# Redesigning a Nanobody Interface Against YjcQ

The target is the YjcQ protein from *Cytobacillus oceanisediminis*, and the binder is a nanobody.

Target sequence: MKNTTGKLKRETRRIANLTRVKKFLGEGKMNRKKLLYSILKEIEQGNEPKQSDYELDDEQWGELAELIRSEGFARNIMIQYADDTVYYVGYHSAKITMSGLEFLEENNAFTKTYKGIKEVRDWLKL

Starting nanobody, numbered like the target sequentially along the chain shown: EVQLVESGGGLVQAGGSLRLSCVASGIDVGRYTLAWYRQPPGNERDWVATIPKSGTYYADSVKGRFTVSRDNAKNTLYLQMNSLEPEDTATYYCWDQYNAIWGQGTLVTVSS

Predicted structure:
């Protein structure tokens, strides 16, 4: 049935967004988890993740922000749409949630290699 | 290094108009999503307007009164504010999404 409930529409969009993020980030599912880990870790520390630190284009940046919000990993992310396309993302008021903290805990092996935002580009290539 | 410098703020009577400027260096304003925010006295920053590569978008509270635009030759973002109200009193900031860089702000005071 066409998406007549908000819950079904959000789930369909979430699935499509995950597929696009994987495609645009290239090879391996590991980069998606690393991107999420880095962004959530920086939010947890009170930092503002920057698009330029990850060298993502506007579409990739928007898809990642939408994934974080739809999974409930952080709140107060400013995300704005034109039609179905995210055109604006702001993390300046973002706060990590308990679900985001659980994600960090479940992926805590990354603490051994993640050295912070200044090293993130090199870290993503490992 | 990316810098954004706002100007054009001042004191204006209700119903008046004002044009703010944000001069950028280190980025091409035609290639990046830029935005205006404002911070009323004693409050948090509120989103005002966004200008991505194509289109313009506004907070409901300013639609029809404010217009965001850019001049690529001057590498400058503008906010034209018409029909100003006392509730528009705030420090106005320019913001660059890609680098997460704010300008220093320019104060707009709207008197009754």

Every structure and every effect on binding below was computed, judged by how a structure prediction model scored the interface; none was measured.

## Design 1: P52G

The first mutation, P52G, replaced a proline in CDR2 of the starting nanobody with glycine. It was predicted to be neutral, and the baseline stayed as it was. Pro52 had rested against Tyr87, on a strand of the target. Gly52, with no side chain, kept no steady contact with the target. The likely reading is that the small patch of proline surface on Tyr87 contributed little to predicted binding in this setting.

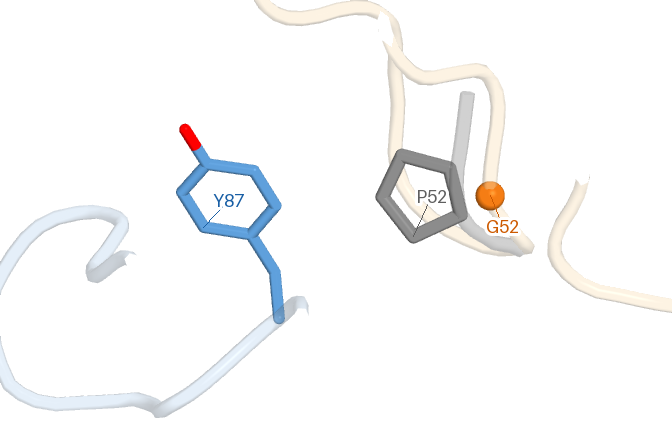
P52G in CDR2, with the old side chain in gray, the new residue in orange and the target's Tyr87 in blue. Only one of the repeated predictions is pictured each time, with dashes for its possible hydrogen bonds; the text counts only contacts that most of the models share.

## Design 2: Y57W + W95F + Y98R

This design changed Tyr57 in CDR2 to tryptophan, and Trp95 and Tyr98 in CDR3 to phenylalanine and arginine. Predicted binding was much weaker, so the baseline was kept. Tyr57 had lain against the target's Ala82 and Tyr87, and Trp95 against Tyr88 and Gly90. Tyr98 had covered Gln51 and Ser52 on a target helix, with hydrogen bonds made through its own backbone. The variant's interface could not be placed reliably, so its new contacts are unknown. Replacing an aromatic ring with a charged chain at position 98 may have hurt, but the mutations came together and the blame cannot be divided.

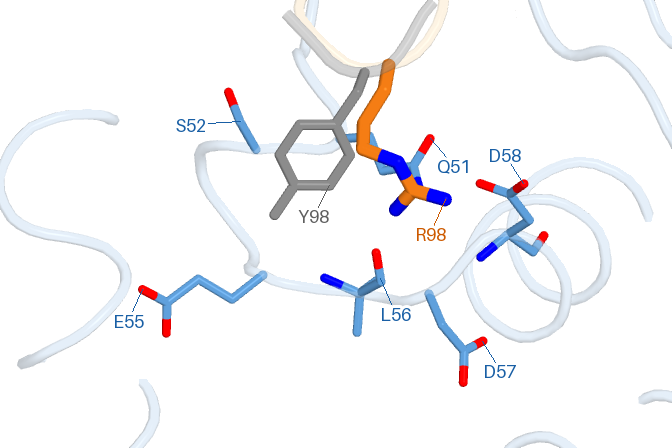
Y98R laid onto the earlier design's pose, near Gln51, Ser52, Glu55 and Asp58 of the target.

## Design 3: T33P

Here Thr33, in CDR1, became proline. The mutation was predicted to be strongly deleterious, and the baseline did not change. Thr33 had made only marginal contact with the target's Asp58, Tyr87 and Tyr88, and the prediction gave no dependable position for Pro33. Proline removes threonine's polar hydroxyl from a partly polar spot, but so slight a set of starting contacts does not explain so large a loss.

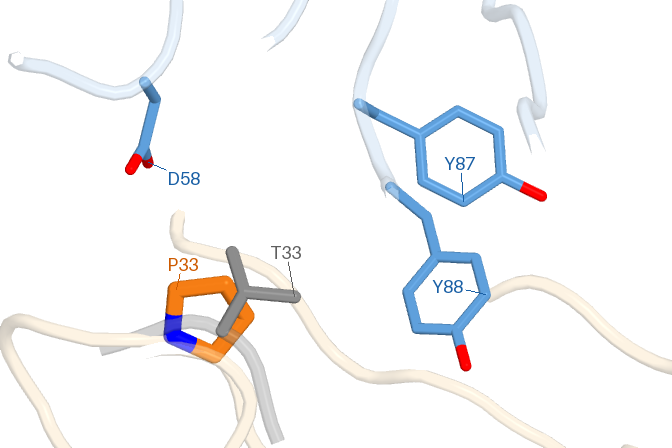
T33P laid onto the earlier design's pose, with Asp58, Tyr87 and Tyr88 of the target.

## Design 4: A35M + Y57S

Ala35 in CDR1 became methionine and Tyr57 in CDR2 became serine. The pair came out far behind in the prediction, leaving the baseline in place. Ala35 had only grazed Tyr88 of the target, whereas Tyr57 had lain against Ala82 and Tyr87. The modelled complex was too uncertain to show what replaced these contacts. Serine is too small to cover the surface that tyrosine had covered, which may be part of the loss. The larger methionine may also have mattered, and this design cannot separate them.

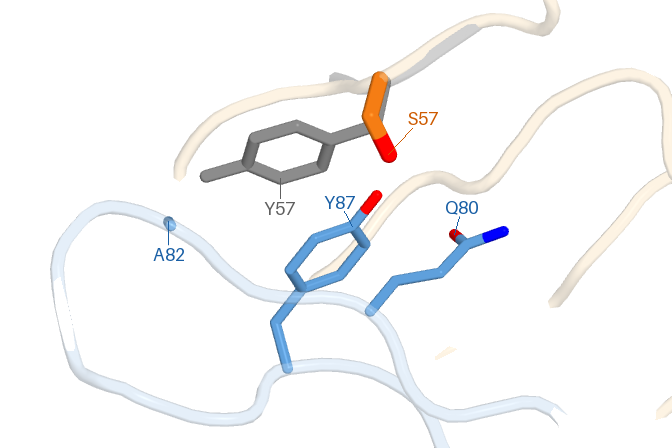
Y57S laid onto the earlier design's pose, beside Gln80, Ala82 and Tyr87 of the target.

## Design 5: P52Y + Y98L

This design put tyrosine at position 52 in CDR2 and leucine at position 98 in CDR3. Predicted binding was weaker, though the drop was not among the largest so far, and the baseline was retained. Pro52 had touched Tyr87, while Tyr98 had covered Gln51 and Ser52 and hydrogen-bonded there through its backbone. No trustworthy arrangement emerged for either new residue. Leucine is greasy but lacks both the aromatic ring and the hydroxyl of tyrosine, a plausible handicap beside polar Gln51 and Ser52. How much Tyr52 contributed is unknown.

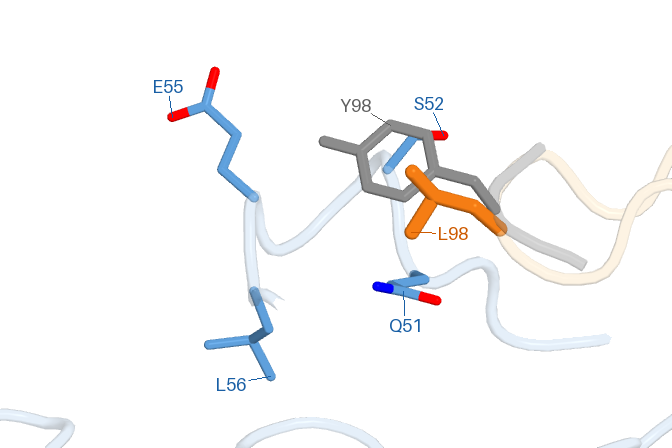
Y98L laid onto the earlier design's pose, with Gln51, Ser52, Glu55 and Leu56 of the target.

## Design 6: T33N

Thr33 in CDR1 was changed again, this time to asparagine. The mutation was predicted to be beneficial, and the design carrying Asn33 became the new baseline. Where threonine had made only glancing contact, the asparagine side chain hydrogen-bonded to the backbone of the target's Tyr87 and rested against Tyr88. Nearby, Ala35 also settled against Tyr88, while Asn99 in CDR3 lost its hydrogen bond to Ser52. Asparagine's polar amide probably suits this strand, where backbone groups are available for hydrogen bonding.

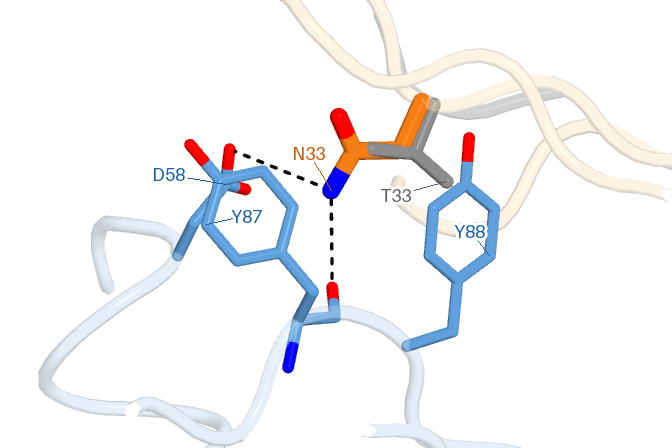
T33N in CDR1, with Asp58, Tyr87 and Tyr88 of the target.

## Design 7: Y57F + Q97K + N99L

Three mutations were made together: Tyr57 to phenylalanine in CDR2, and Gln97 to lysine and Asn99 to leucine in CDR3. They were predicted to diminish binding severely, so the baseline stayed with Asn33 alone. Gln97 had been the best connected of the three, with side-chain hydrogen bonds to Gln51 and to the backbone of Val89, and contact with Trp61, Tyr88 and Val89. Tyr57 had touched Ala82, and Asn99 had only skimmed Lys50 and Ser52. The new contacts could not be read with any certainty. Exchanging a neutral amide for a charged lysine at position 97 is one possible cause, but nothing here isolates it.

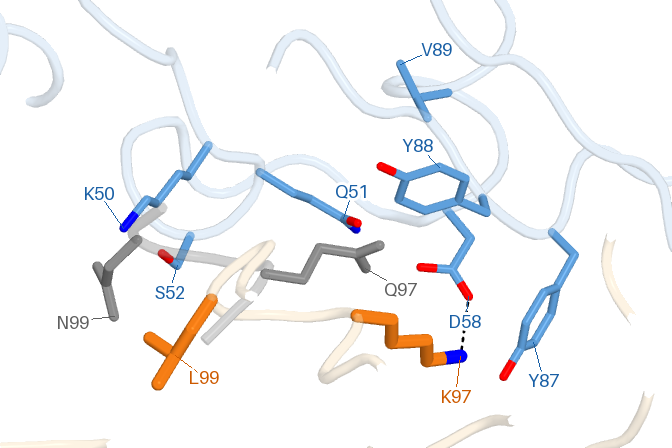
Q97K and N99L in CDR3, with Lys50, Gln51, Ser52, Tyr88 and Val89 among the target residues.

## Design 8: Y98L + A100S

Leucine was placed at position 98 once more, now alongside serine in place of Ala100, also in CDR3. Predicted binding was much weaker, and the baseline held. Tyr98 had kept its contacts with Gln51 and Ser52, including the backbone hydrogen bonds, and Ala100 had sat against Lys50 in a target loop. The model did not settle on a believable interface for the pair. Loss of the aromatic, polar tyrosine side chain again offers a plausible reason, though this design alone does not show which mutation was responsible.

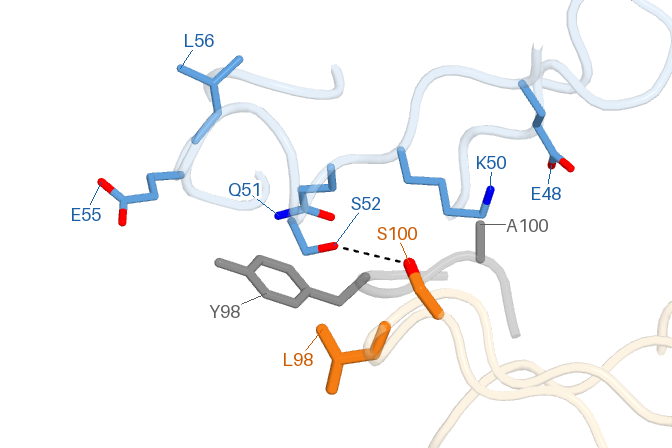
Y98L and A100S in CDR3, with Glu48, Lys50, Gln51 and Ser52 among the target residues.

## Design 9: A100S

The serine at position 100 was next tried by itself. A100S was predicted to boost binding, and it was added to the baseline. Ser100 kept alanine's contact with Lys50 and gained a hydrogen bond to Glu48, while Tyr57 formed a hydrogen bond to the backbone of Asp83. A small polar side chain appears to suit this charged loop better than a plain methyl group. The result also sheds light on the previous design, which started from the same baseline: its loss most likely came from Y98L, alone or in combination with the serine.

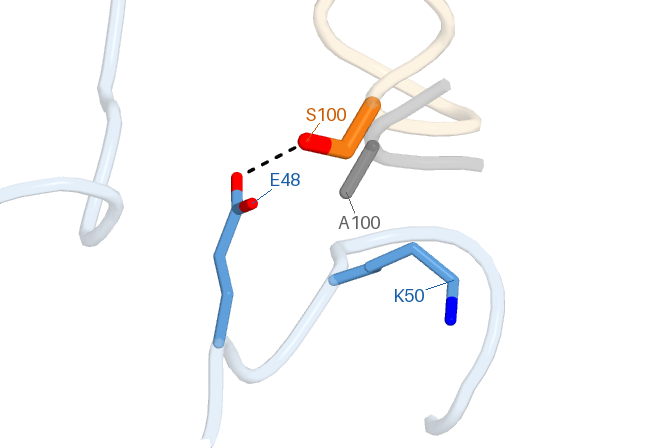
A100S in CDR3, facing Glu48 and Lys50 of the target.

## Design 10: N33T

This mutation returned position 33 to its original threonine, now with Ser100 present. It came out behind in the prediction, so Asn33 remained in the baseline. Asn33 had rested against Tyr88; Thr33 made only faint contact with Asp58 and Tyr87. Tyr37 gained a hydrogen bond to Tyr88, but Tyr57 lost its bond to the backbone of Asp83, and Trp95 shifted from Gly90 to Tyr88. Threonine's lack of an amide group probably makes it the poorer fit, in agreement with the earlier comparison.

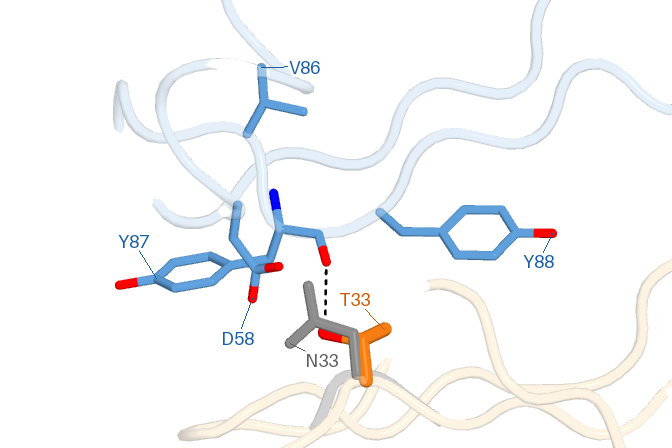
N33T in CDR1, with Asp58, Val86, Tyr87 and Tyr88 of the target.

## Design 11: N33P + A35V

Proline was tried again at position 33, this time with Ala35 changed to valine. The combination was predicted to be strongly deleterious, and the baseline was unchanged. Asn33 had lain against Tyr88, which Ala35 had touched only lightly. The prediction left the new interface unresolved. Pro33 lacks asparagine's polar amide, and it had also done badly alone in the starting design. That makes it a likely contributor, while the effect of the bulkier Val35 remains unknown.

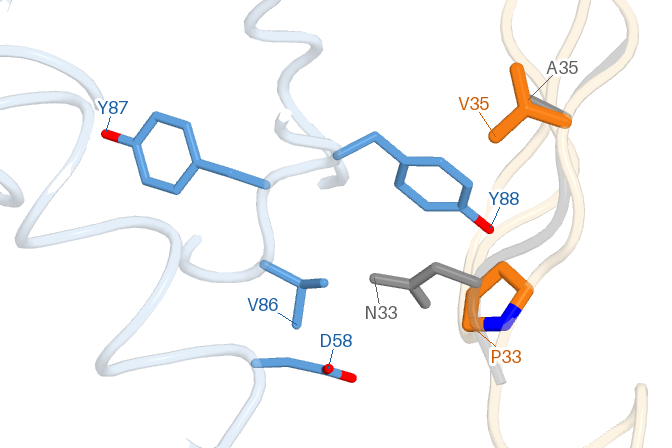
N33P and A35V laid onto the earlier design's pose, with Asp58, Val86, Tyr87 and Tyr88 of the target.

## Design 12: N33I + P52I + Q97R

Isoleucine replaced both Asn33 in CDR1 and Pro52 in CDR2, and arginine replaced Gln97 in CDR3. Predicted binding fell sharply, and none of the mutations was kept. Asn33 had contacted Tyr88, Pro52 had touched Ala82 and Tyr88, and Gln97 had hydrogen-bonded to Gln51 and to the backbone of Val89. Their replacements had no clearly defined positions. Both the loss of a polar group at 33 and the added charge at 97 could have contributed, but the design does not weigh one against the other.

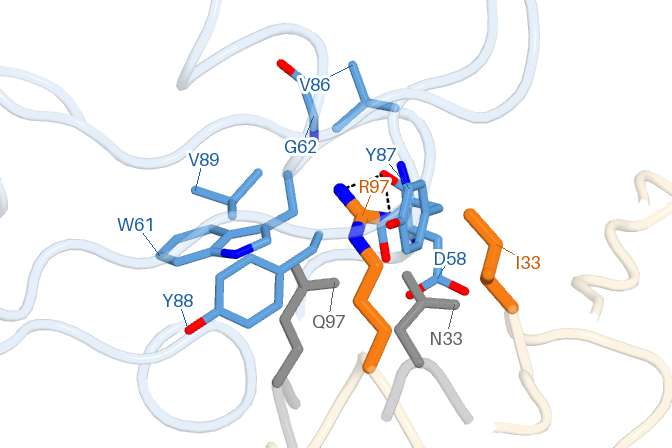
Q97R and N33I, with Asp58, Trp61, Tyr87, Tyr88 and Val89 among the target residues.

## Design 13: T50A + T56V + N99H

Two CDR2 threonines were changed, Thr50 to alanine and Thr56 to valine, together with Asn99 to histidine in CDR3. The set came out ahead in the prediction and was carried into the baseline. The contacts hardly explain why. Ala50 still touched Tyr88, position 56 had no steady contact before or after, and His99 grazed Lys50 and Ser52 just as Asn99 had. Elsewhere, the backbone of Leu34 gained a hydrogen bond to Tyr88, and Tyr57 lost its bond to the backbone of Asp83. No single mutation can be credited.

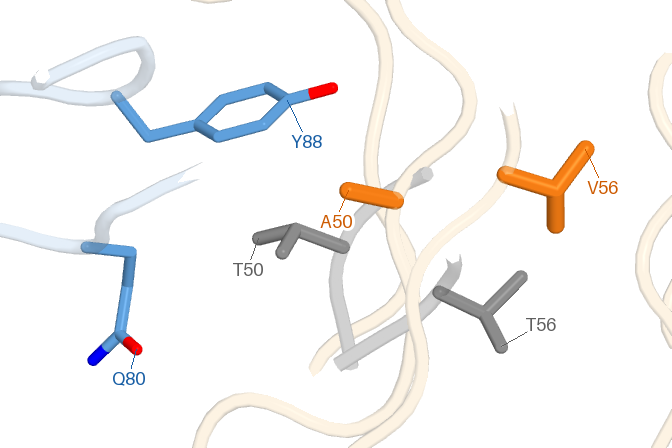
T50A and T56V in CDR2, with Gln80 and Tyr88 of the target.

## Design 14: L34F + S100M

Leu34 in CDR1 became phenylalanine, and Ser100 in CDR3 became methionine. The pair was predicted to diminish binding greatly, so the baseline kept Leu34 and Ser100. Leu34 had bonded to Tyr88 through its backbone, while Ser100 had hydrogen-bonded to Glu48 and rested against Lys50. No reliable contacts could be assigned to the variant. Methionine cannot replace serine's hydrogen bond and is much larger, which may account for part of the loss. Phe34 may have added to it.

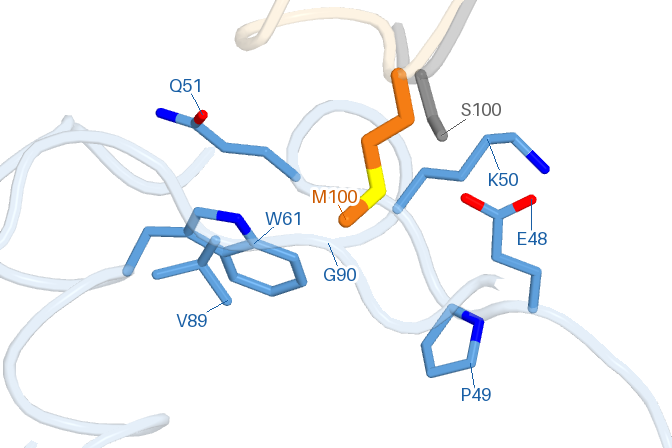
S100M laid onto the earlier design's pose, near Glu48, Lys50, Trp61 and Val89 of the target.

## Design 15: P52G + S54R

Glycine returned at position 52, now paired with arginine in place of Ser54, also in CDR2. Predicted binding was much stronger, and both mutations entered the baseline. Ser54 had made no steady contact, whereas Arg54 formed a salt bridge with Glu59 and lay along Ala82 and Tyr87. Gly52 and Gly55 both made backbone hydrogen bonds to Tyr88, although Leu34 lost its own. A long, positively charged side chain plausibly suits a site beside acidic Glu59. P52G had been neutral in the starting design, which points towards Arg54, but S54R was not tested alone.

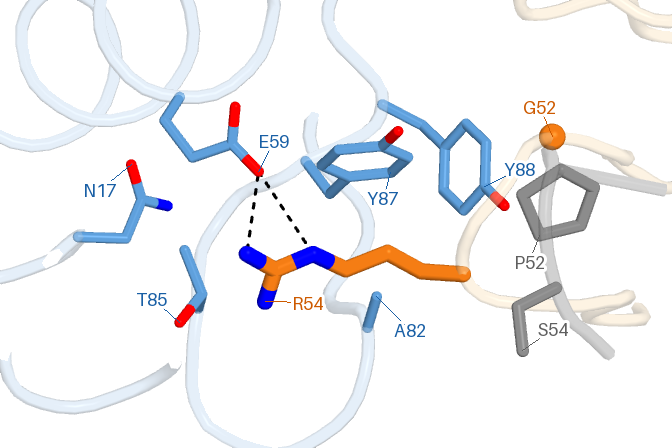
S54R and P52G in CDR2, with Glu59, Ala82, Tyr87 and Tyr88 among the target residues.

## Design 16: R54K

The new Arg54 was exchanged for lysine. The mutation was predicted to be neutral, and the baseline kept arginine. Lys54 retained the contacts with Ala82 and Tyr87, but the salt bridge with Glu59 was no longer seen. That specific pairing therefore does not seem essential to the prediction. What arginine and lysine share, a long side chain with a positive charge, may matter more.

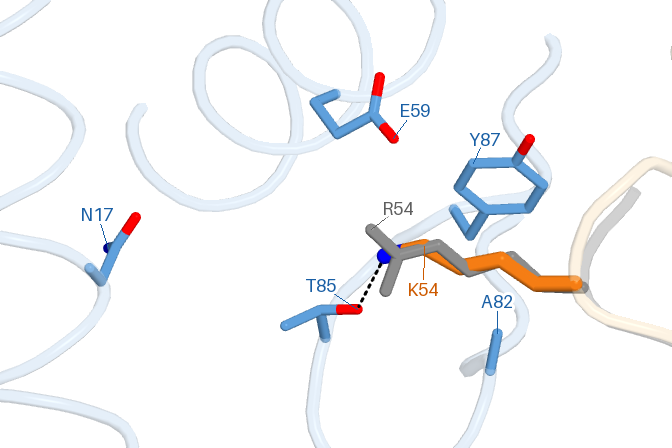
R54K in CDR2, with Glu59, Ala82, Thr85 and Tyr87 among the target residues.

## Design 17: N33D

Asn33 in CDR1 was changed to aspartate, a side chain of similar size but with a negative charge. Predicted binding was much weaker, and the baseline kept Asn33. Asn33 had hydrogen-bonded to the backbone of Tyr87 and touched Tyr87 and Tyr88. Asp33 kept only the contact with Tyr88 and sat close to the target's Asp58, so repulsion between like charges is a likely cause. Lys53 formed a salt bridge with Asp58, but Arg54 lost its own with Glu59, and the backbone bonds from Gly52 and Gly55 to Tyr88 disappeared.

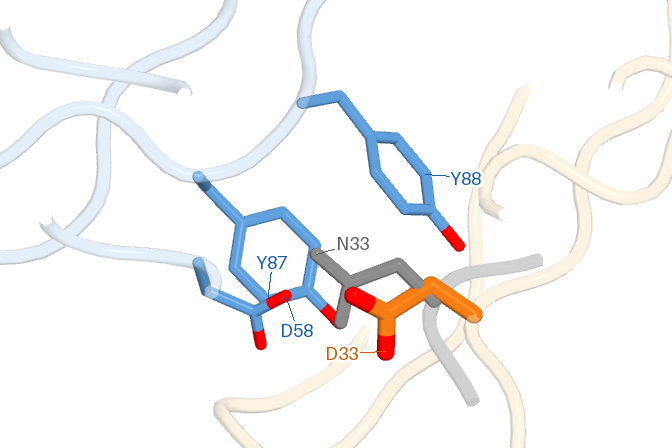
N33D in CDR1, with Asp58, Tyr87 and Tyr88 of the target.

## The Best Design

The best design overall was the fifteenth, which carried T33N + T50A + P52G + S54R + T56V + N99H + A100S relative to the start. Its predicted binding was much stronger than that of the starting nanobody.

Final nanobody: EVQLVESGGGLVQAGGSLRLSCVASGIDVGRYNLAWYRQPPGNERDWVAAIGKRGVYYADSVKGRFTVSRDNAKNTLYLQMNSLEPEDTATYYCWDQYHSIWGQGTLVTVSS

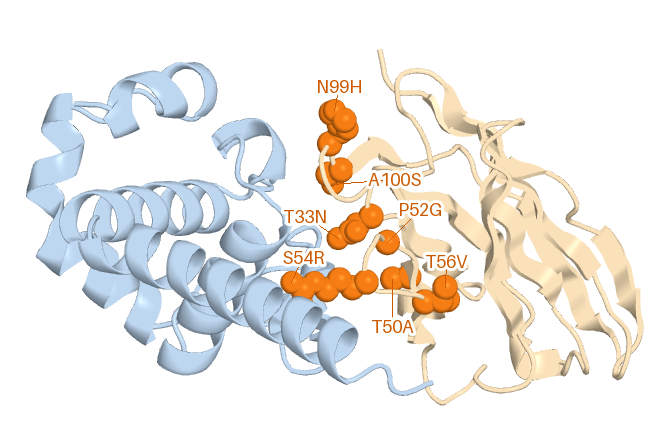
The whole final complex, with the target in pale blue, the nanobody in pale orange, and the side chains that differ from the start as orange spheres.

## What This Target Wants from a Binder

The predictions favor a binder that lies along the target's Tyr87 to Gly90 strand and also reaches the helix and loop residues beside it. Position 33 calls for a small, neutral amide. Asparagine outdid threonine in both comparisons, and aspartate, next to Asp58, was much worse. Proline failed alone, and isoleucine failed only in company.

At position 54, the predictions favor a long, positively charged side chain near Glu59; arginine and lysine scored alike. Glycine is acceptable at 52, and in the final model its backbone bonds to Tyr88. At position 100, small and polar serine suits Glu48 and Lys50, whereas methionine appeared only in a losing pair.

Tyr98 is best kept for Gln51 and Ser52, since leucine was the likely culprit in at least one loss. Keeping Gln97, which bonds to Gln51 and the backbone of Val89, is also sensible, although lysine and arginine were tried there only alongside other mutations. The same caution applies to Tyr57 and Trp95. Tyr37, Trp47 and Trp102 supply further aromatic contacts but were never varied.

The main things to avoid are negative charge near Asp58, proline at position 33 and the loss of Tyr98. The gain from T50A + T56V + N99H is best treated as a package that the contacts do not explain.